# Designing a minibinder for a response regulator

A phenylalanine on a helix was the most distinctive residue of this site, which also included leucine, isoleucine and several glutamates. The target was a two-component response regulator from Erythrobacteraceae, possibly a single domain of it, and the binder was a 63-residue miniprotein.

Target sequence: MRAIIVEDEFLAAIHAESVLERCGVQVIGTAEDMEGALALSDERPNLALVDLNLRDGFTGPAIGSSLARTGVEIVFVTANPSQLEGCNEFASPVIEKPIDEQLLVDTVERIKRQAKPTSQAY

Starting binder: MTAGARALREFERRGQFEVDGRSPLSDEERRQAIEFVREIDDAEAAEEFLRLLRRRIERRAAQ

Backbone model:
Amino acid sequence: MRAIIVEDEFLAAIHAESVLERCGVQVIGTAEDMEGALALSDERPNLALVDLNLRDGFTGPAIGSSLARTGVEIVFVTANPSQLEGCNEFASPVIEKPIDEQLLVDTVERIKRQAKPTSQAY
Amino acid sequence: MTAGARALREFERRGQFEVDGRSPLSDEERRQAIEFVREIDDAEAAEEFLRLLRRRIERRAAQ
Repeated sequence: MRAIIVEDEFLAAIHAESVLERCGVQVIGTAEDMEGALALSDERPNLALVDLNLRDGFTGPAIGSSLARTGVEIVFVTANPSQLEGCNEFASPVIEKPIDEQLLVDTVERIKRQAKPTSQAY
Repeated sequence: MTAGARALREFERRGQFEVDGRSPLSDEERRQAIEFVREIDDAEAAEEFLRLLRRRIERRAAQ
């Protein structure tokens, strides 16, 4: 599984990357705004961890919707989950910051189980 | 001294906060990283954090 992290807070991005790597998820890049996130989408990630408030403002929900339309699994990570009310088009999972490591692991493992109808299915 | 504090000392000695004489992290980001890693008791966790920190520093310098 290949992930991107869209997060402008330095330690939060490193922390999230550490947890994902322990889950066997390869982090292929990190971005701090919409432009960076969309550029990384060309690398064909399967998973994106997306913060709501980024260096270019409140662009996380739009980033999440754009990536989800292409089949990327989205997990929102935010200090303020209420900001997603009415903005979570695909009902993506939401994890409140600071990241509970076990909650992120459990969420990713659930996504992995749900994503198995790929080329691995014979 | 924690395993994180020891690993941080070596990280600084090797100049790993810098790329080609530049310091890609802000003063605040550097301070946050230092404070965080110093509290890590587990040597493998400290080395993992510093590996990821170096990777991010290098990515930023390449932009």

All structures and changes in binding described here were computed, and none was measured.

At the start, the binder's helix 3 lay along target F10, L11, I14, E17, S18 and E21 and reached T30 and E32 in a target loop. Binder helix 2 and the loop before it added contacts with target F10 and L11. Each variant was made from, and compared with, the best design up to that point, called the working design.

## 1. R55K

A change was made to the binder's helix 3: R55K. The predicted outcome for binding was an improvement. Arginine had formed salt bridges with target E17 and E21, and lysine kept them. A positive charge suited these glutamates, but the contacts did not explain why lysine did better. K55 entered the working design.

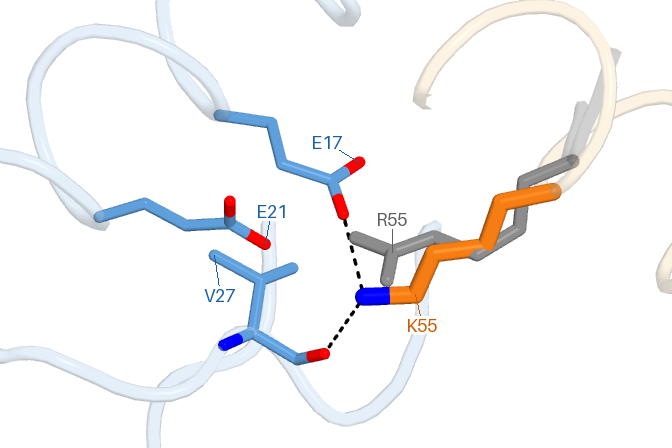
R55K with target E17, E21 and V27, showing the old side chain in gray, the new one in orange and target residues in blue. In every panel, a dashed line is a polar contact in that particular model; the text goes by what most predictions agree on, which may be fewer bonds.

## 2. L52I

Binding-wise, the L52I variant was predicted to be greatly improved. Leucine, in helix 3, had rested against target I14, E17 and S18, and isoleucine also reached E21. Isoleucine branches nearer the backbone, which may have fitted it better to this stretch of target helix. The gain came even though binder K55 lost its salt bridge to target E17 and binder E29 moved near the like-charged target E32. I52 was carried forward.

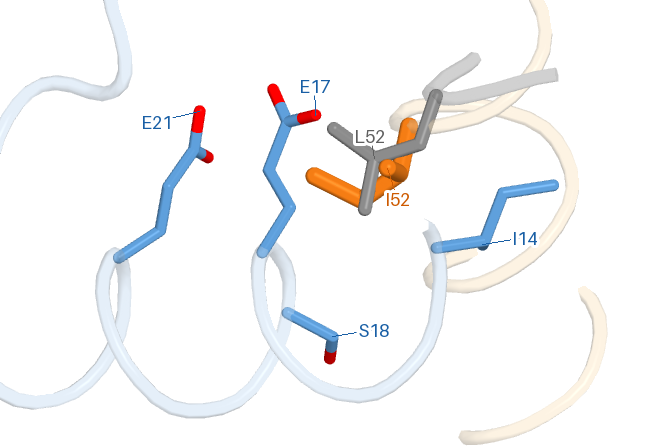
L52I with target I14, E17, S18 and E21.

## 3. R51K

Given R51K, the variant was expected to fall short of the working design in binding the target. Arginine in helix 3 had paired with target E21, whereas lysine held no lasting contact. The shorter side chain probably reached the glutamate less easily, so the same swap could help at one position and hurt at another. R51 stayed.

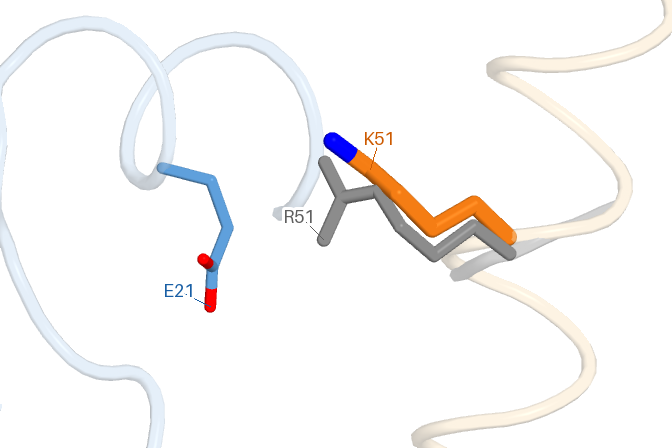
R51K with target E21.

## 4. L53K

L53K pushed predicted binding sharply downward. Leucine in helix 3 had leaned on target F10, and with lysine the binder could not be placed reliably. A charge was probably costly beside that nonpolar ring, although no dependable structure was available to show it. L53 stayed.

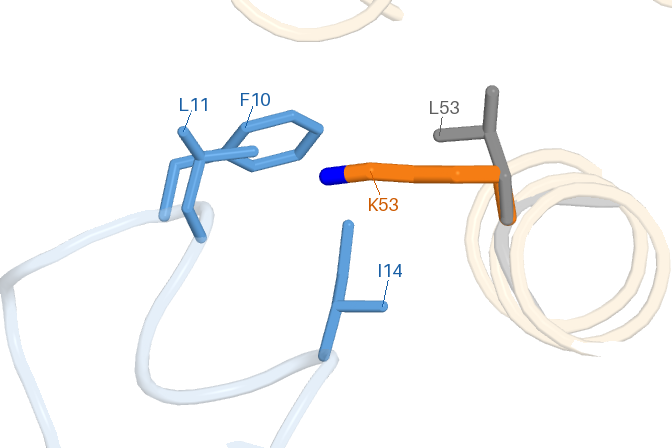
L53K, with the variant laid onto the earlier design's pose, beside target F10, L11 and I14.

## 5. E48R

Helix 3 received the change E48R, and the computed outcome was a decline in binding. Glutamate had hydrogen-bonded to target S18, while arginine merely lay against target S18 and R22. Losing that bond and bringing two positive side chains together may both have contributed. E48 was retained.

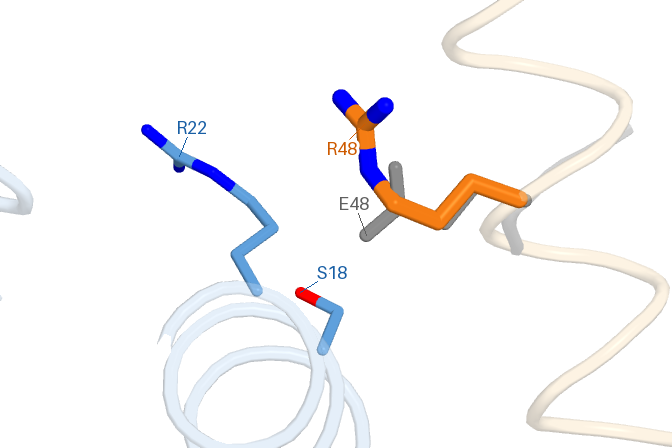
E48R with target S18 and R22.

## 6. L25Y

In modelled binding, the L25Y variant was severely impaired. Both leucine and tyrosine touched target F10 from the binder's loop. Elsewhere, binder R56 gained a salt bridge to target E17 and binder E29 moved away from target E32, so the contacts offered no clear cause. The larger ring may simply have fitted poorly. L25 was kept.

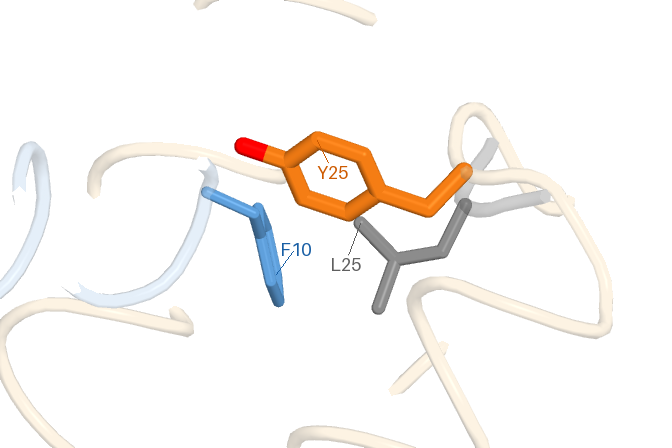
L25Y with target F10.

## 7. E29I

With E29I, the variant was expected to bind far less well than the working design. Isoleucine in helix 2 kept the glutamate's contact with target F10 and removed the like-charge pairing with target E32. However, the interface rearranged. Binder Q32 and F36 left target L11, which met binder A33 instead, and binder E48 lost its hydrogen bond to target S18. That shift probably outweighed any relief from repulsion. E29 remained.

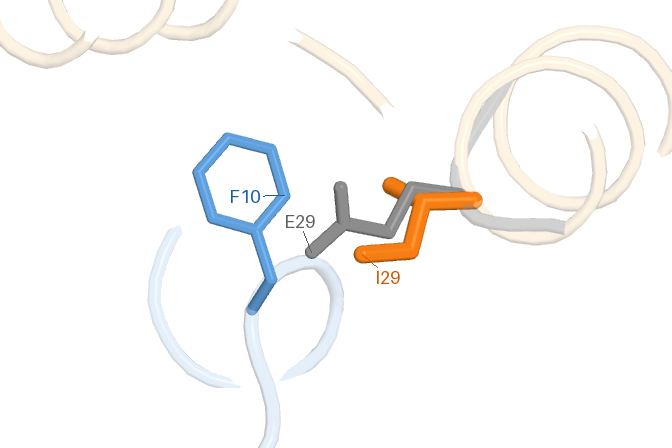
E29I with target F10, the old binder laid onto the new pose.

## 8. R59Y

R59Y moved predicted binding downward. Arginine, near the end of helix 3, had formed a salt bridge with target E17 and touched target G29. The uncharged tyrosine found no stable partner. Binder F36 and F49 now met target H15, while binder Q32 left target L11 and binder E48 lost its bond to target S18. The arginine may therefore have helped hold the whole binder in position, and it was kept.

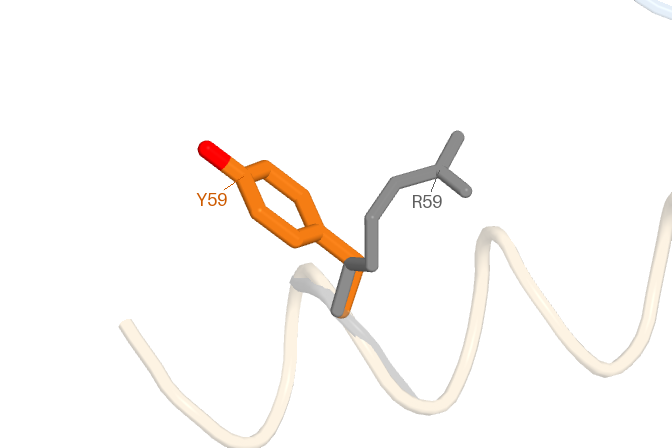
R59Y, with the old binder laid onto the new pose and no target residue close enough to be drawn.

## 9. F49L

The change F49L was made in helix 3, and the predicted outcome was a large decline in binding. Phenylalanine had covered target L11 and I14. Leucine touched I14 and S18 but left L11, and binder E48 lost its hydrogen bond to target S18. Binder K55 gained polar contacts with target E17 and the V27 backbone, which apparently could not make up for these losses. F49 stayed.

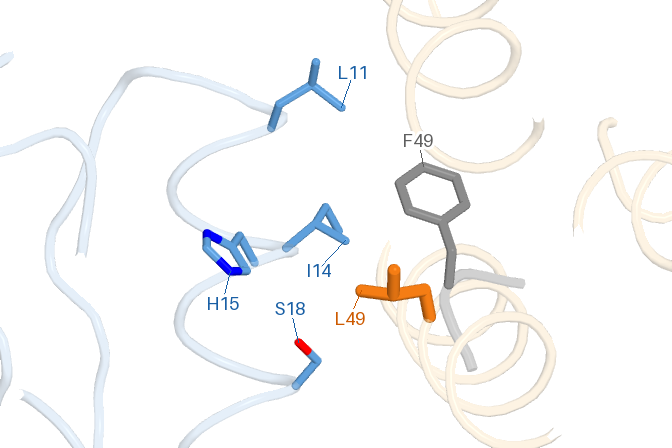
F49L with target L11, I14, H15 and S18.

## 10. L25W

As for binding, the L25W variant was computed to be badly impaired. Leucine had contacted target F10, but tryptophan left the binder without a trustworthy placement. Together with the tyrosine result, this suggested that the loop position accommodated large rings poorly. L25 was again retained.

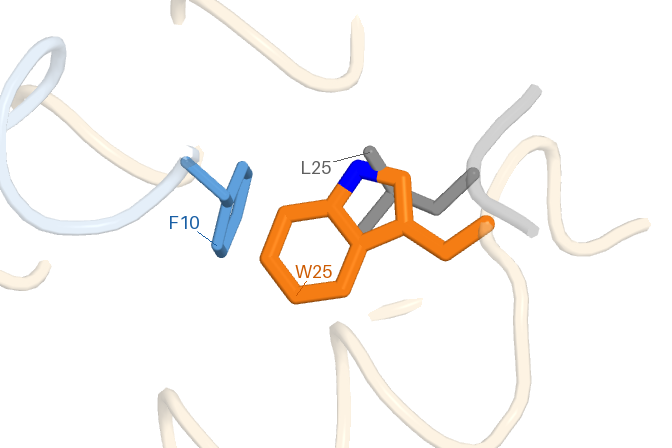
L25W with target F10.

## 11. Q16G

Given Q16G, the variant was expected to fall far short of the working design in binding. Neither residue at this binder loop position made a persistent target contact. Even so, binder E48 lost its bond to target S18 and binder R51 its salt bridge to target E21, while binder F36 gained target H15 and binder R56 gained target E17. Glycine's flexibility may have loosened the loop and altered how the helices sat. Q16 remained.

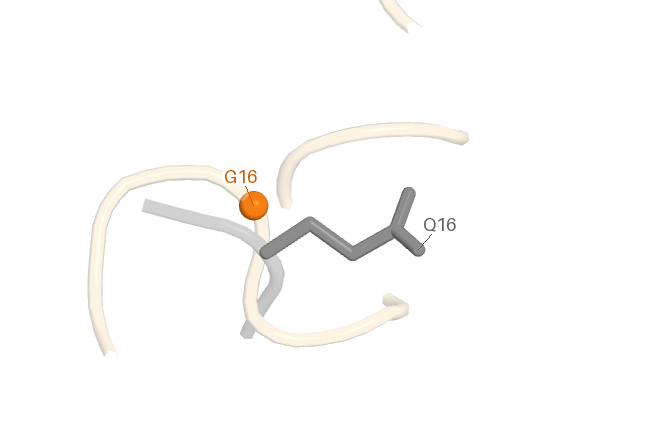
Q16G, with the old binder laid onto the new pose and no target residue near enough to be shown.

## 12. F36L

F36L drove predicted binding steeply downward. Both side chains touched target L11 from helix 2, and binder E48 even gained a salt bridge to target R22, so the contacts did not account for the loss. The broader ring may have covered L11 more fully or braced the binder's own helices. F36 was kept.

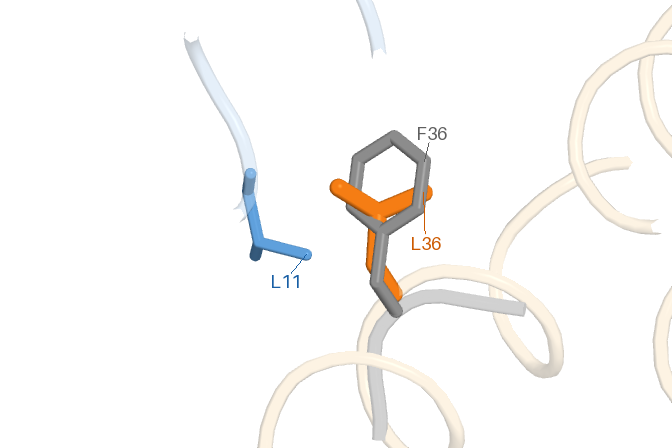
F36L with target L11.

## 13. R56M

Helix 3 was given the change R56M, and the modelled outcome was an improvement in binding. Arginine had touched target F10 and T30, hydrogen-bonded to T30 and formed a salt bridge with target E32. Methionine gave up the loop contacts and settled against target F10, A13 and I14. Covering this nonpolar patch with a flexible, uncharged side chain was probably worth more than the polar bonds it replaced. M56 joined K55 and I52 in the working design.

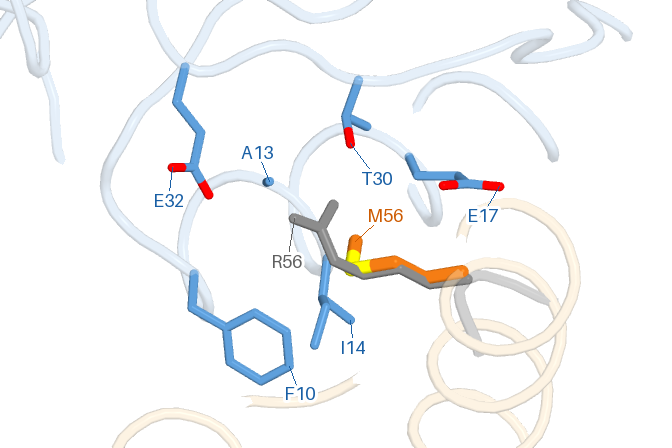
R56M with target F10, A13, I14, E17, T30 and E32.

## 14. I52F

Binding-wise, the I52F variant was predicted to be strongly impaired. Phenylalanine kept isoleucine's contacts with target E17, S18 and E21 but lost I14. Binder E48 and R51 also lost their bonds to target S18 and E21, respectively. The ring was probably too bulky to let helix 3 sit close. I52 stayed.

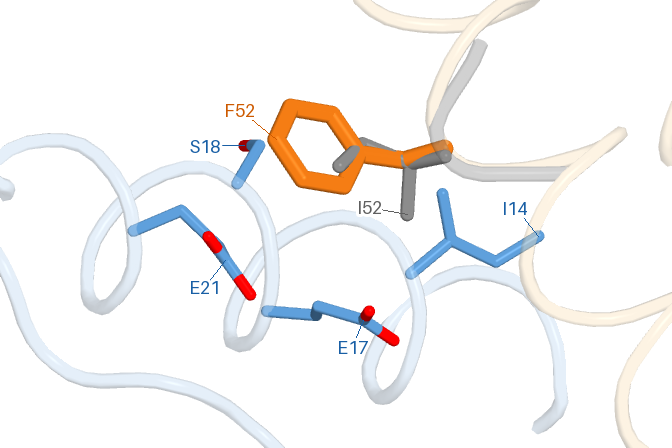
I52F with target I14, E17, S18 and E21.

## 15. Q32N

Carrying Q32N, the variant was expected to trail the working design in binding the target. Glutamine in helix 2 had lain against target L11, which asparagine only grazed. With the same amide on a chain one carbon shorter, the loss was probably a matter of reach. Binder Q32 was retained.

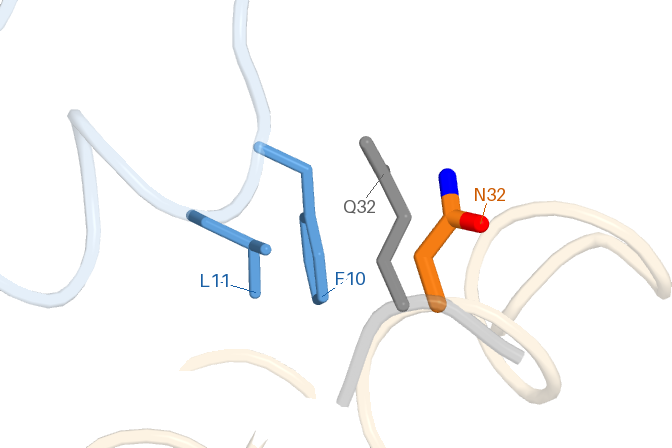
Q32N with target F10 and L11.

## 16. L53K

L53K, now made alongside M56, sent predicted binding far downward. As before, leucine's contact with target F10 gave way to a complex that could not be modelled with confidence. The repeat supported the inference that this position needed a nonpolar side chain. L53 remained.

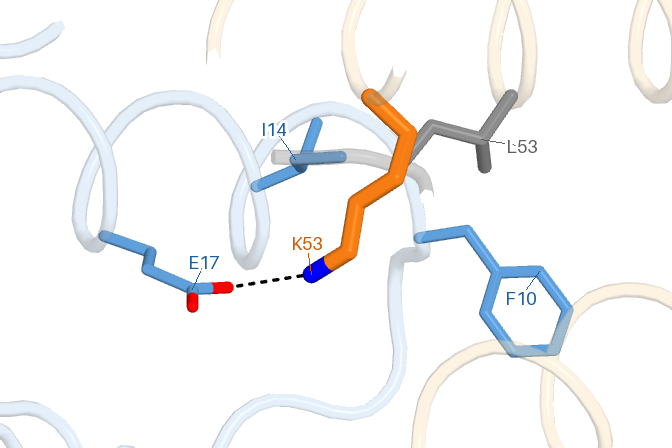
L53K with target F10, I14 and E17.

## 17. R59F

The change R59F was made in helix 3, and the computed outcome was a large decline in binding. Phenylalanine touched target G29 and T30 but could not replace arginine's salt bridge to target E17. Binder K55 picked up E17, while binder I52 lost target E21. Both aromatic replacements removed the charge at position 59, which suggested that it mattered there. R59 was kept.

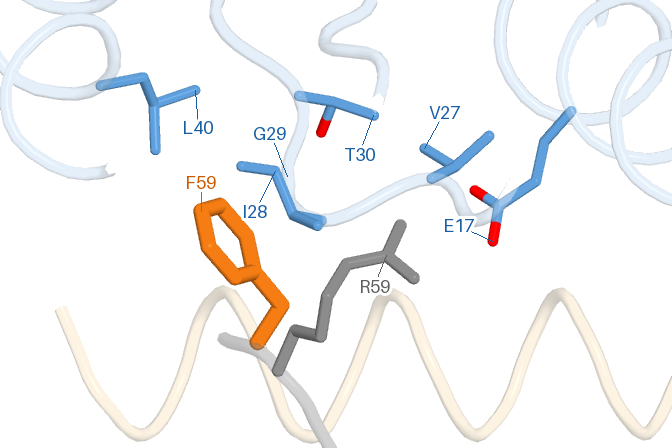
R59F with target E17, V27, I28, G29 and T30.

## The final design

The best design overall carried L52I, R55K and R56M. It was predicted to bind far better than the starting binder, and its interface was modelled with confidence.

Final binder: MTAGARALREFERRGQFEVDGRSPLSDEERRQAIEFVREIDDAEAAEEFLRILRKMIERRAAQ

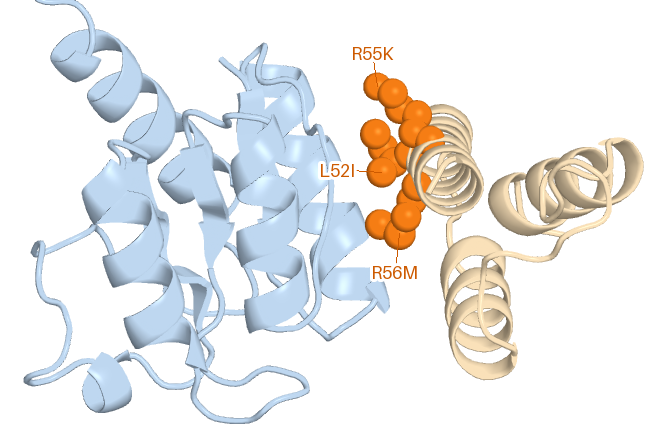
The whole final complex, with the target in pale blue, the binder in pale orange and the side chains that differ from the start as orange spheres.

## What the predictions favored

The predictions favored close nonpolar cover of target F10, L11, A13 and I14. On the binder, that meant leucines at 25 and 53 against F10, methionine at 56 across F10, A13 and I14, and phenylalanines at 36 and 49 over L11. Position 52 did best with a compact, branched isoleucine, and position 32 with the reach of glutamine.

Beside this patch, the predictions favored positive charges facing the target's glutamates: binder R51 and K55 at target E21, and binder R59 at target E17. Binder E48 supplied a hydrogen bond to target S18. Binder E29 and Q16 were also best left alone, probably because they helped maintain the binder's shape or placement.

The changes to avoid were large rings at binder positions 25, 52 and 59, leucine at 36 or 49, lysine at 51 or 53, arginine at 48, asparagine at 32, isoleucine at 29 and glycine at 16.